On this zinc ABC transporter substrate-binding protein from Bacteroidota, the binder covers two glutamate-rich helical stretches and the neighboring loops, where alanine, proline, valine and leucine offer a nonpolar surface. The binder is a nanobody, and each round tests substitutions on the baseline, the best design so far. All structures and binding changes here come from a computer model's assessment of predicted interfaces, with nothing measured.

Target sequence: MKLLINQSKPWAIVLGLLVLISACGGEKTSEELQEAFQLHEEALKIRQQAEEKVGELVAITDSVFIQTHQADLEALQESLHEWDEQLVEVPGFEEEHDHNHEGHDHHDHNAAPELSPKEHLDIQQHLLAEIKTIAERARQIQP

Starting nanobody: EVQLVESGGGLVQAGGSLRLSCVASGIISRAGWMAWYRQPPGNERDWVATIIAGLTFYADSVKGRFTVSRDNAKNTLYLQMNSLEPEDTATYYCWDEKNDIWGQGTLVTVSS

This is the structural model for those sequences.
Amino acid sequence: MKLLINQSKPWAIVLGLLVLISACGGEKTSEELQEAFQLHEEALKIRQQAEEKVGELVAITDSVFIQTHQADLEALQESLHEWDEQLVEVPGFEEEHDHNHEGHDHHDHNAAPELSPKEHLDIQQHLLAEIKTIAERARQIQP
Amino acid sequence: EVQLVESGGGLVQAGGSLRLSCVASGIISRAGWMAWYRQPPGNERDWVATIIAGLTFYADSVKGRFTVSRDNAKNTLYLQMNSLEPEDTATYYCWDEKNDIWGQGTLVTVSS
Repeated sequence: MKLLINQSKPWAIVLGLLVLISACGGEKTSEELQEAFQLHEEALKIRQQAEEKVGELVAITDSVFIQTHQADLEALQESLHEWDEQLVEVPGFEEEHDHNHEGHDHHDHNAAPELSPKEHLDIQQHLLAEIKTIAERARQIQP
Repeated sequence: EVQLVESGGGLVQAGGSLRLSCVASGIISRAGWMAWYRQPPGNERDWVATIIAGLTFYADSVKGRFTVSRDNAKNTLYLQMNSLEPEDTATYYCWDEKNDIWGQGTLVTVSS
């Protein structure tokens, strides 16, 4: 029985190549999630600025301003609320202030869709574009 | 409080189309995370499609054939299923992430 043949070579080479391929793929995946997280943080900052702007506008007591803009301001507040309902955490970068995160064990949680890094990036790009639009609508309301 | 009710299932020949509806009986997120799943007879429940933040995502097996959409005025999630194949035979469920609730399901049977 030739032990040297059983210890050779093809298995180690194949495993080595697979490991290298996996490492390269892992780095690309990390870059997409890192970008998604950066967009998420930017969107939250713009959301805060939009909330502050809308708060300033709502505090205006001029009756002509109120009559002219009340419907637009109510729509902006609703848009901000709906935007908050869409938030998705970025895997590996979750913040302590998780949005709508339940504290109980989800029996069917493994049935929830697993999103790829690219899909997470697409979601965060979309959320950033939406909050920029909301913030622009708020900025266009002149006292 | 929130309940989901699926409808629109039935028997259809291969190549045909069906549109499933999921009506919510309470207030759901107008842009929140909702999905369709399916459970083929004797098999585990499989993810089909997701709608979140106005974006849609699909399992590879249904891409190009199925379309998920939402009508917030009717509090309804839809699944348009085209070019149906026998492998699409399953009970279809809608799911709402915020409330972690499922509907009762609607059976789709695709005959060859």

Numbering runs sequentially along each chain, not by an antibody scheme, and substitutions are always in the nanobody.

Round 1 changes G to H at position 32 in CDR1 and L to F at position 55 in CDR2. G32 grazes target E85, while L55 rests against target D122, I123 and H126. The pair is predicted to impair binding and is dropped. No reliable pose emerges; either larger side chain might crowd the interface.

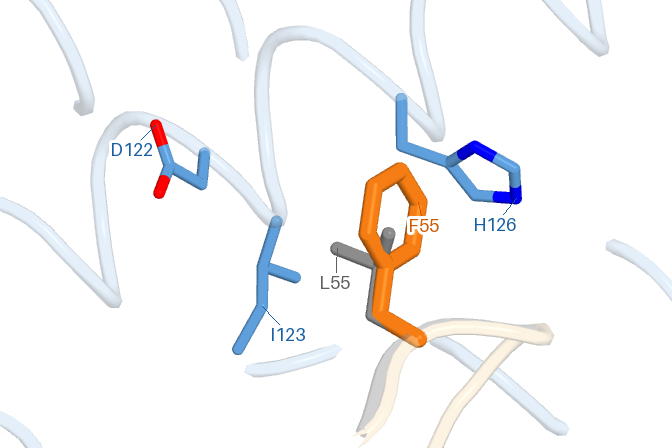
L to F at position 55, overlaid on the earlier pose, with the old side chain gray, the new one orange and target D122, I123 and H126 blue. Dashes in these pictures mark polar contacts in a single prediction; the description keeps to bonds found in a majority of the models.

Round 2 tries L to I at position 55 and F to W at position 57. Both original residues touch target I123, and F57 also meets target E119. The variant comes out behind in the prediction. Its placement is uncertain, but this helical patch may be sensitive to shape, since both replacements remain hydrophobic.

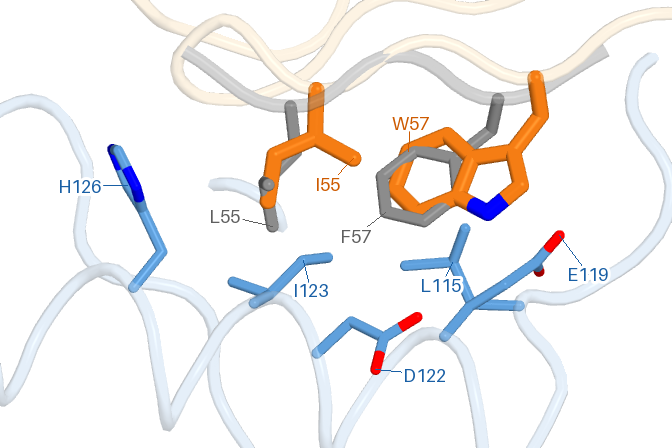
L to I at position 55 and F to W at position 57, near target E119, I123 and H126.

Round 3 makes R to Q at position 30 in CDR1, where arginine forms a salt bridge with target E82, and F to G at position 57, over target E119 and I123. Predicted binding suffers. The model settles on no dependable pose, and the lost charge, the lost ring or both could be responsible.

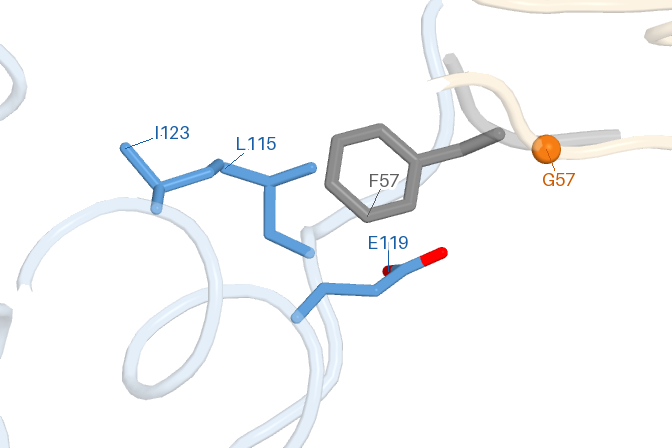
F to G at position 57, with target L115, E119 and I123.

Round 4 pairs R to H at position 30, the partner of target E82, with N to Y at position 99, a CDR3 site without steady contact. The prediction is about level, so the baseline stays. H30 only brushes E82 and Y99 finds no lasting partner, suggesting that the salt bridge is dispensable.

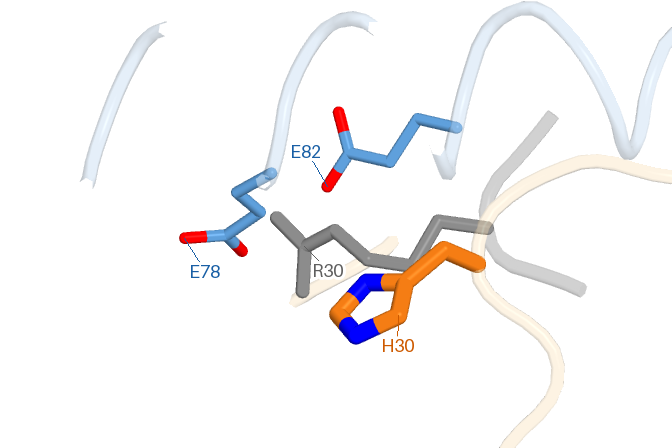
R to H at position 30, with target E78 and E82.

Round 5 changes S to P at position 29 and G to A at position 32, both lightly touching target E85. Predicted binding hardly moves, and neither is kept. P29 retains the light touch, while A32 has no steady contact. Apparently there is little to lose here.

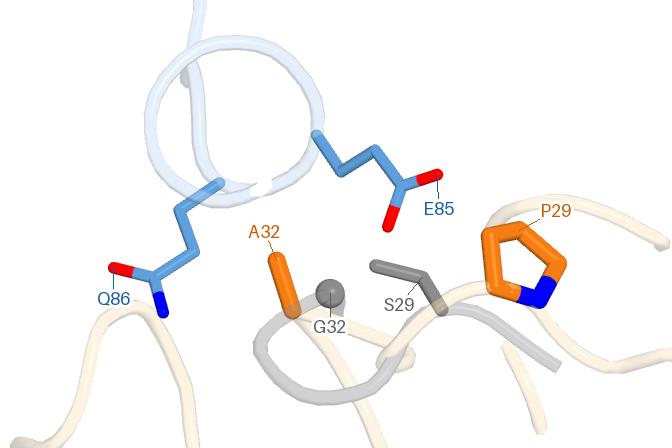
S to P at position 29 and G to A at position 32, beside target E85 and Q86.

Round 6 tests F to V at position 57 alone, replacing the ring against target E119 and I123. This is predicted to impair binding. There is no trustworthy pose to inspect, but valine is probably too short to cover the same surface.

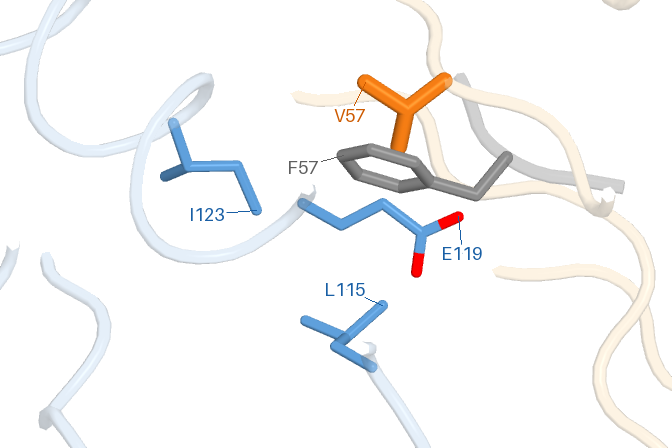
F to V at position 57, with target L115, E119 and I123.

Round 7 repeats F to V at position 57 and adds A to S at position 53 in CDR2. A53 sits against target Q86 and L127, and its backbone hydrogen-bonds to target H126. The pair comes out behind in the prediction, again without a clear pose. Since V57 is unfavorable alone, serine cannot be judged.

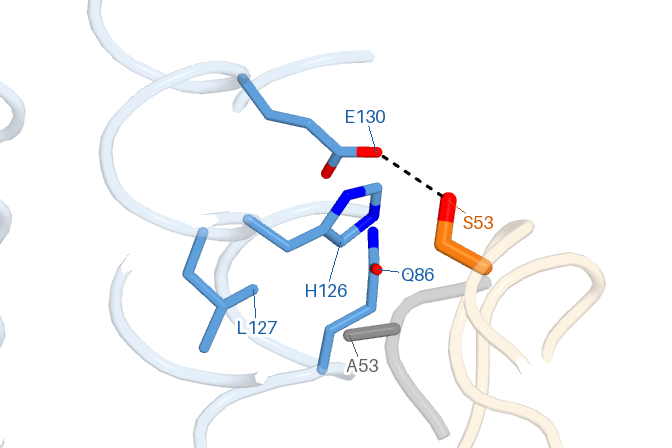
A to S at position 53, with target Q86, H126, L127 and E130.

Round 8 makes G to K at position 54 in CDR2 and D to T at position 100 in CDR3, which skim target H126 and H104 respectively. Predicted binding is essentially unchanged, and the starting design remains the baseline. Neither newcomer holds a contact, the pose shifts, and nanobody Y37 loses its hydrogen bond to the backbone of target A111. The contacts do not explain why this costs so little.

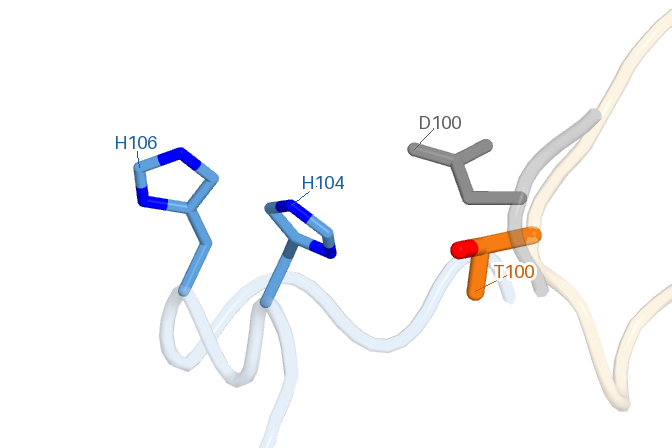
D to T at position 100, near target H104 and H106.

Round 9 combines A to Y at position 53, against target Q86 and L127, with K to H at position 98, whose CDR3 lysine forms a salt bridge with target E85. The combination is predicted to impair binding, and its pose is unresolved. Tyrosine may be too bulky for alanine's space, though losing the lysine could also matter.

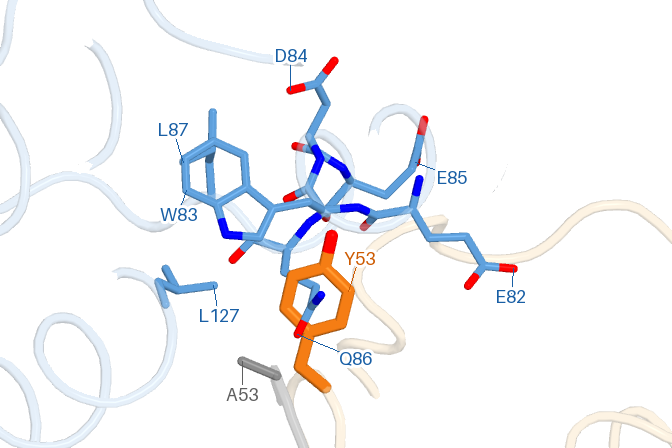
A to Y at position 53, overlaid on the earlier pose near target E85, Q86, L87 and L127.

Round 10 changes A to K at position 31 in CDR1 and I to V at position 52 in CDR2, which contact target Q86 and V88 respectively. The variant comes out ahead in the prediction and becomes the baseline. K31 still meets Q86 and adds a salt bridge to target E130, while V52 lies against target I123. Nanobody W33 picks up target V88, and nanobody W95 picks up target P113. A long, positive side chain plausibly suits this acidic surface, and the smaller valine may let its neighbors settle, but neither can take the credit alone.

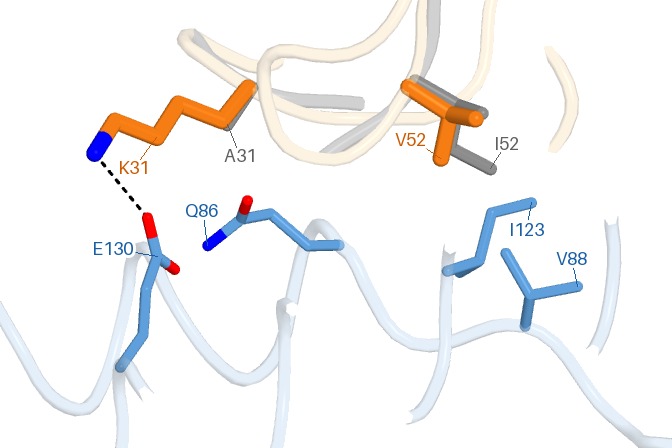
A to K at position 31 and I to V at position 52, with target Q86, V88, I123 and E130.

Round 11 tries K to Y at position 31 and W to I at position 33. K31 reaches target Q86 and E130, while W33 covers target V88, A112 and P113. Predicted binding weakens, so both are discarded. Y31 leans on target E85 and Q86 without the salt bridge, and I33 makes no stable contact. Nanobody S29 and K98 also lose hold of E85. The lost charge pairs may contribute, as may the lost packing.

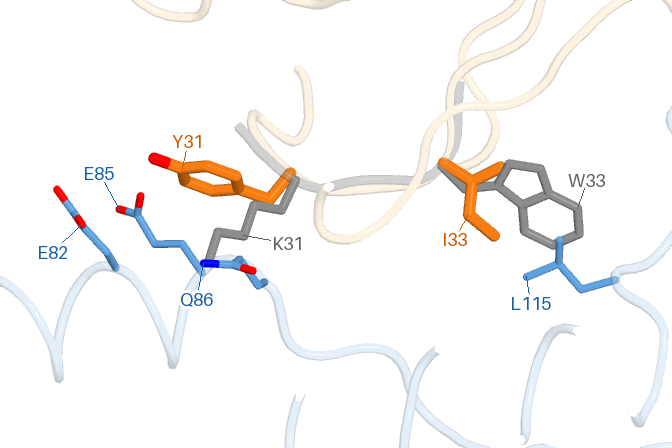
K to Y at position 31 and W to I at position 33, with the old binder overlaid on the new pose near target E82, E85, Q86 and L115.

Round 12 makes T to V at position 50, a CDR2 site against target P113. This is predicted to improve binding greatly, and it joins the baseline. V50 touches the same proline, nanobody W95 gains target A111, and nanobody S29 loses its packing on target E85. Valine has nearly the shape of threonine, with a methyl in place of the hydroxyl. The likely benefit is that a polar group no longer has to sit beside a nonpolar ring.

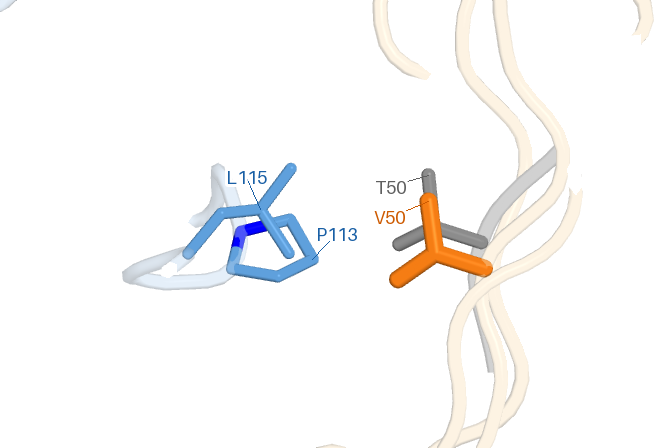
T to V at position 50, with target P113 and L115.

Round 13 changes F to Y at position 57, whose ring now spans target L115, E119 and I123. The two are roughly tied in the prediction, and F57 stays. Tyrosine keeps those partners, supporting the idea that a ring of this size fits. Elsewhere, nanobody W33 gains target H120, while nanobody K31 and A53 slip from target Q86.

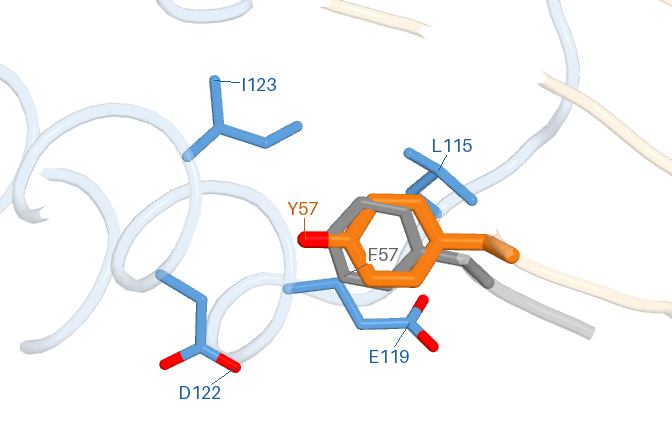
F to Y at position 57, with target L115, E119, D122 and I123.

Round 14 makes A to G at position 53 and G to P at position 54. A53 contacts target Q86, H126 and L127, while G54 just reaches Q86. The pair is predicted to improve binding and is carried forward. G53 only grazes Q86, but P54 rests on H126. In CDR1, S29 regains target E85, the R30 backbone hydrogen-bonds to it, and K31 meets target E82. Nanobody W33 loses target P113, and nanobody K98 loses its salt bridge. A flexible glycine beside a rigid proline may reshape the turn for a closer fit, though their effects cannot be separated.

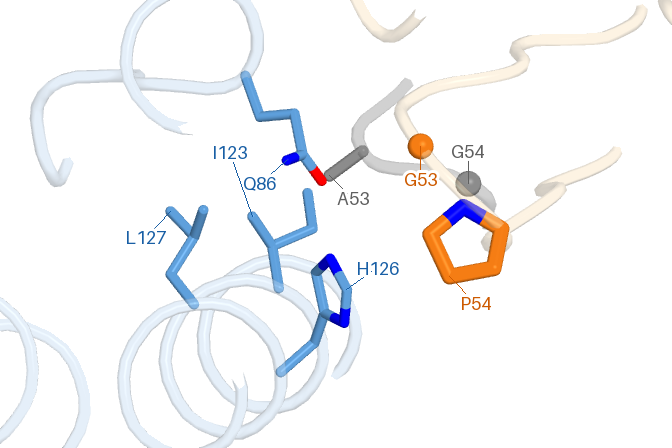
A to G at position 53 and G to P at position 54, with target Q86, I123, H126 and L127.

Round 15 tests G to P at position 32, in faint contact with target E85. It comes out far behind in the prediction. Proline touches E85 just as faintly, but its neighbors rearrange: R30 loses its backbone hydrogen bond to E85, and W33 loses its bond to the target Q86 backbone and its packing on target L115. New contacts, from K31 to target E82 and from W33 to target L87 and P113, evidently do not compensate. Since alanine is tolerated in round 5, proline's backbone constraint is a plausible cause.

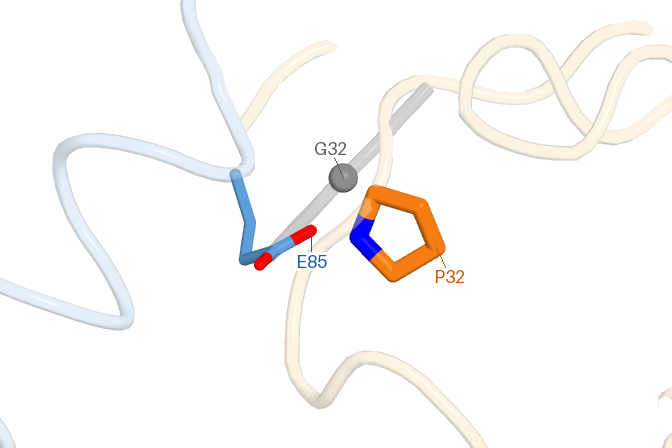
G to P at position 32, beside target E85.

Round 16 changes W to P at position 33. The tryptophan hydrogen-bonds to the target Q86 backbone and lies against target Q86, V88, L115 and I123. Predicted binding is about the same, and W33 is retained. P33 merely skims target E85 and V88, while nanobody V52 and W95 also lose packing. These losses leave the even result unexplained.

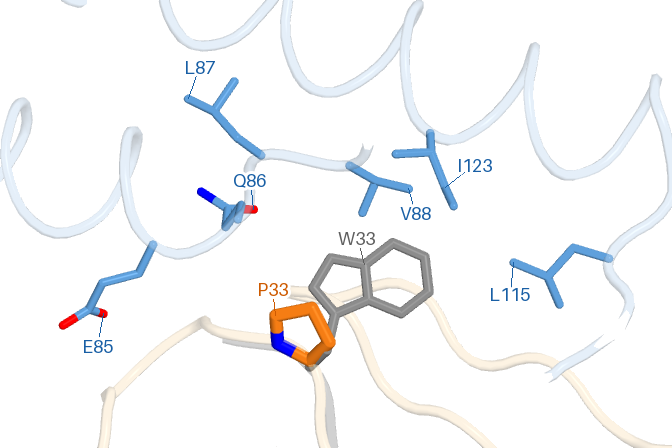
W to P at position 33, with target E85, Q86, V88, L115 and I123.

Round 17 makes E to G at position 97, a CDR3 residue with no consistent target partner. The prediction shows little difference, and the baseline stands. Glycine has no steady partner either, so this side chain probably contributes little to the interface.

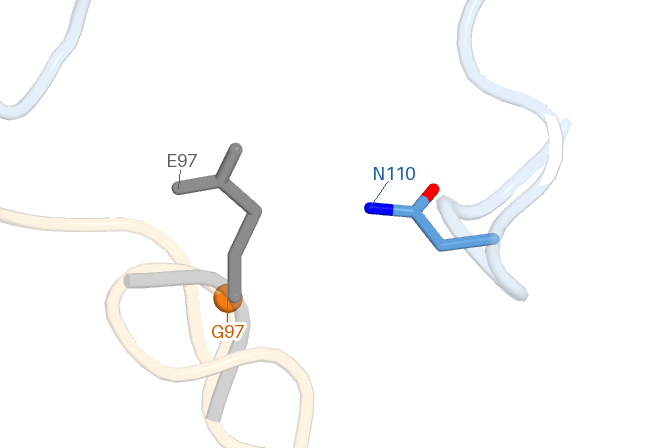
E to G at position 97, near target N110.

The best design overall is the one from round 14, which comes out far ahead of the start in the prediction and has a confidently modelled interface. It carries K31, V50, V52, G53 and P54.

Final nanobody: EVQLVESGGGLVQAGGSLRLSCVASGIISRKGWMAWYRQPPGNERDWVAVIVGPLTFYADSVKGRFTVSRDNAKNTLYLQMNSLEPEDTATYYCWDEKNDIWGQGTLVTVSS

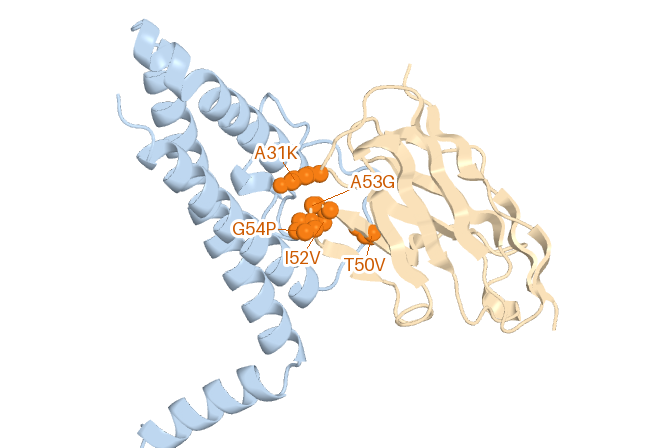
The final complex, with the target pale blue, the binder pale orange and side chains that differ from the start as orange spheres.

Against this target, the predictions favor nonpolar cover for the loop from A111 to L115. Valine at nanobody position 50 is the clearest single gain, working alongside W47, W95 and W102, with Y37 hydrogen-bonding to the loop's backbone. Over the target helix bearing I123 and H126, they favor phenylalanine or tyrosine at position 57, the retained L55, and G53 paired with P54. Lysine at position 31, reaching target E130, is favored together with valine at position 52.

The predictions argue against shrinking position 57 and strongly against proline at position 32. Bulky rings at positions 53 and 55 are also suspect, though tested only in pairs. The nanobody's R30 and K98 salt bridges, and even its W33 ring, appear less essential than their contacts suggest.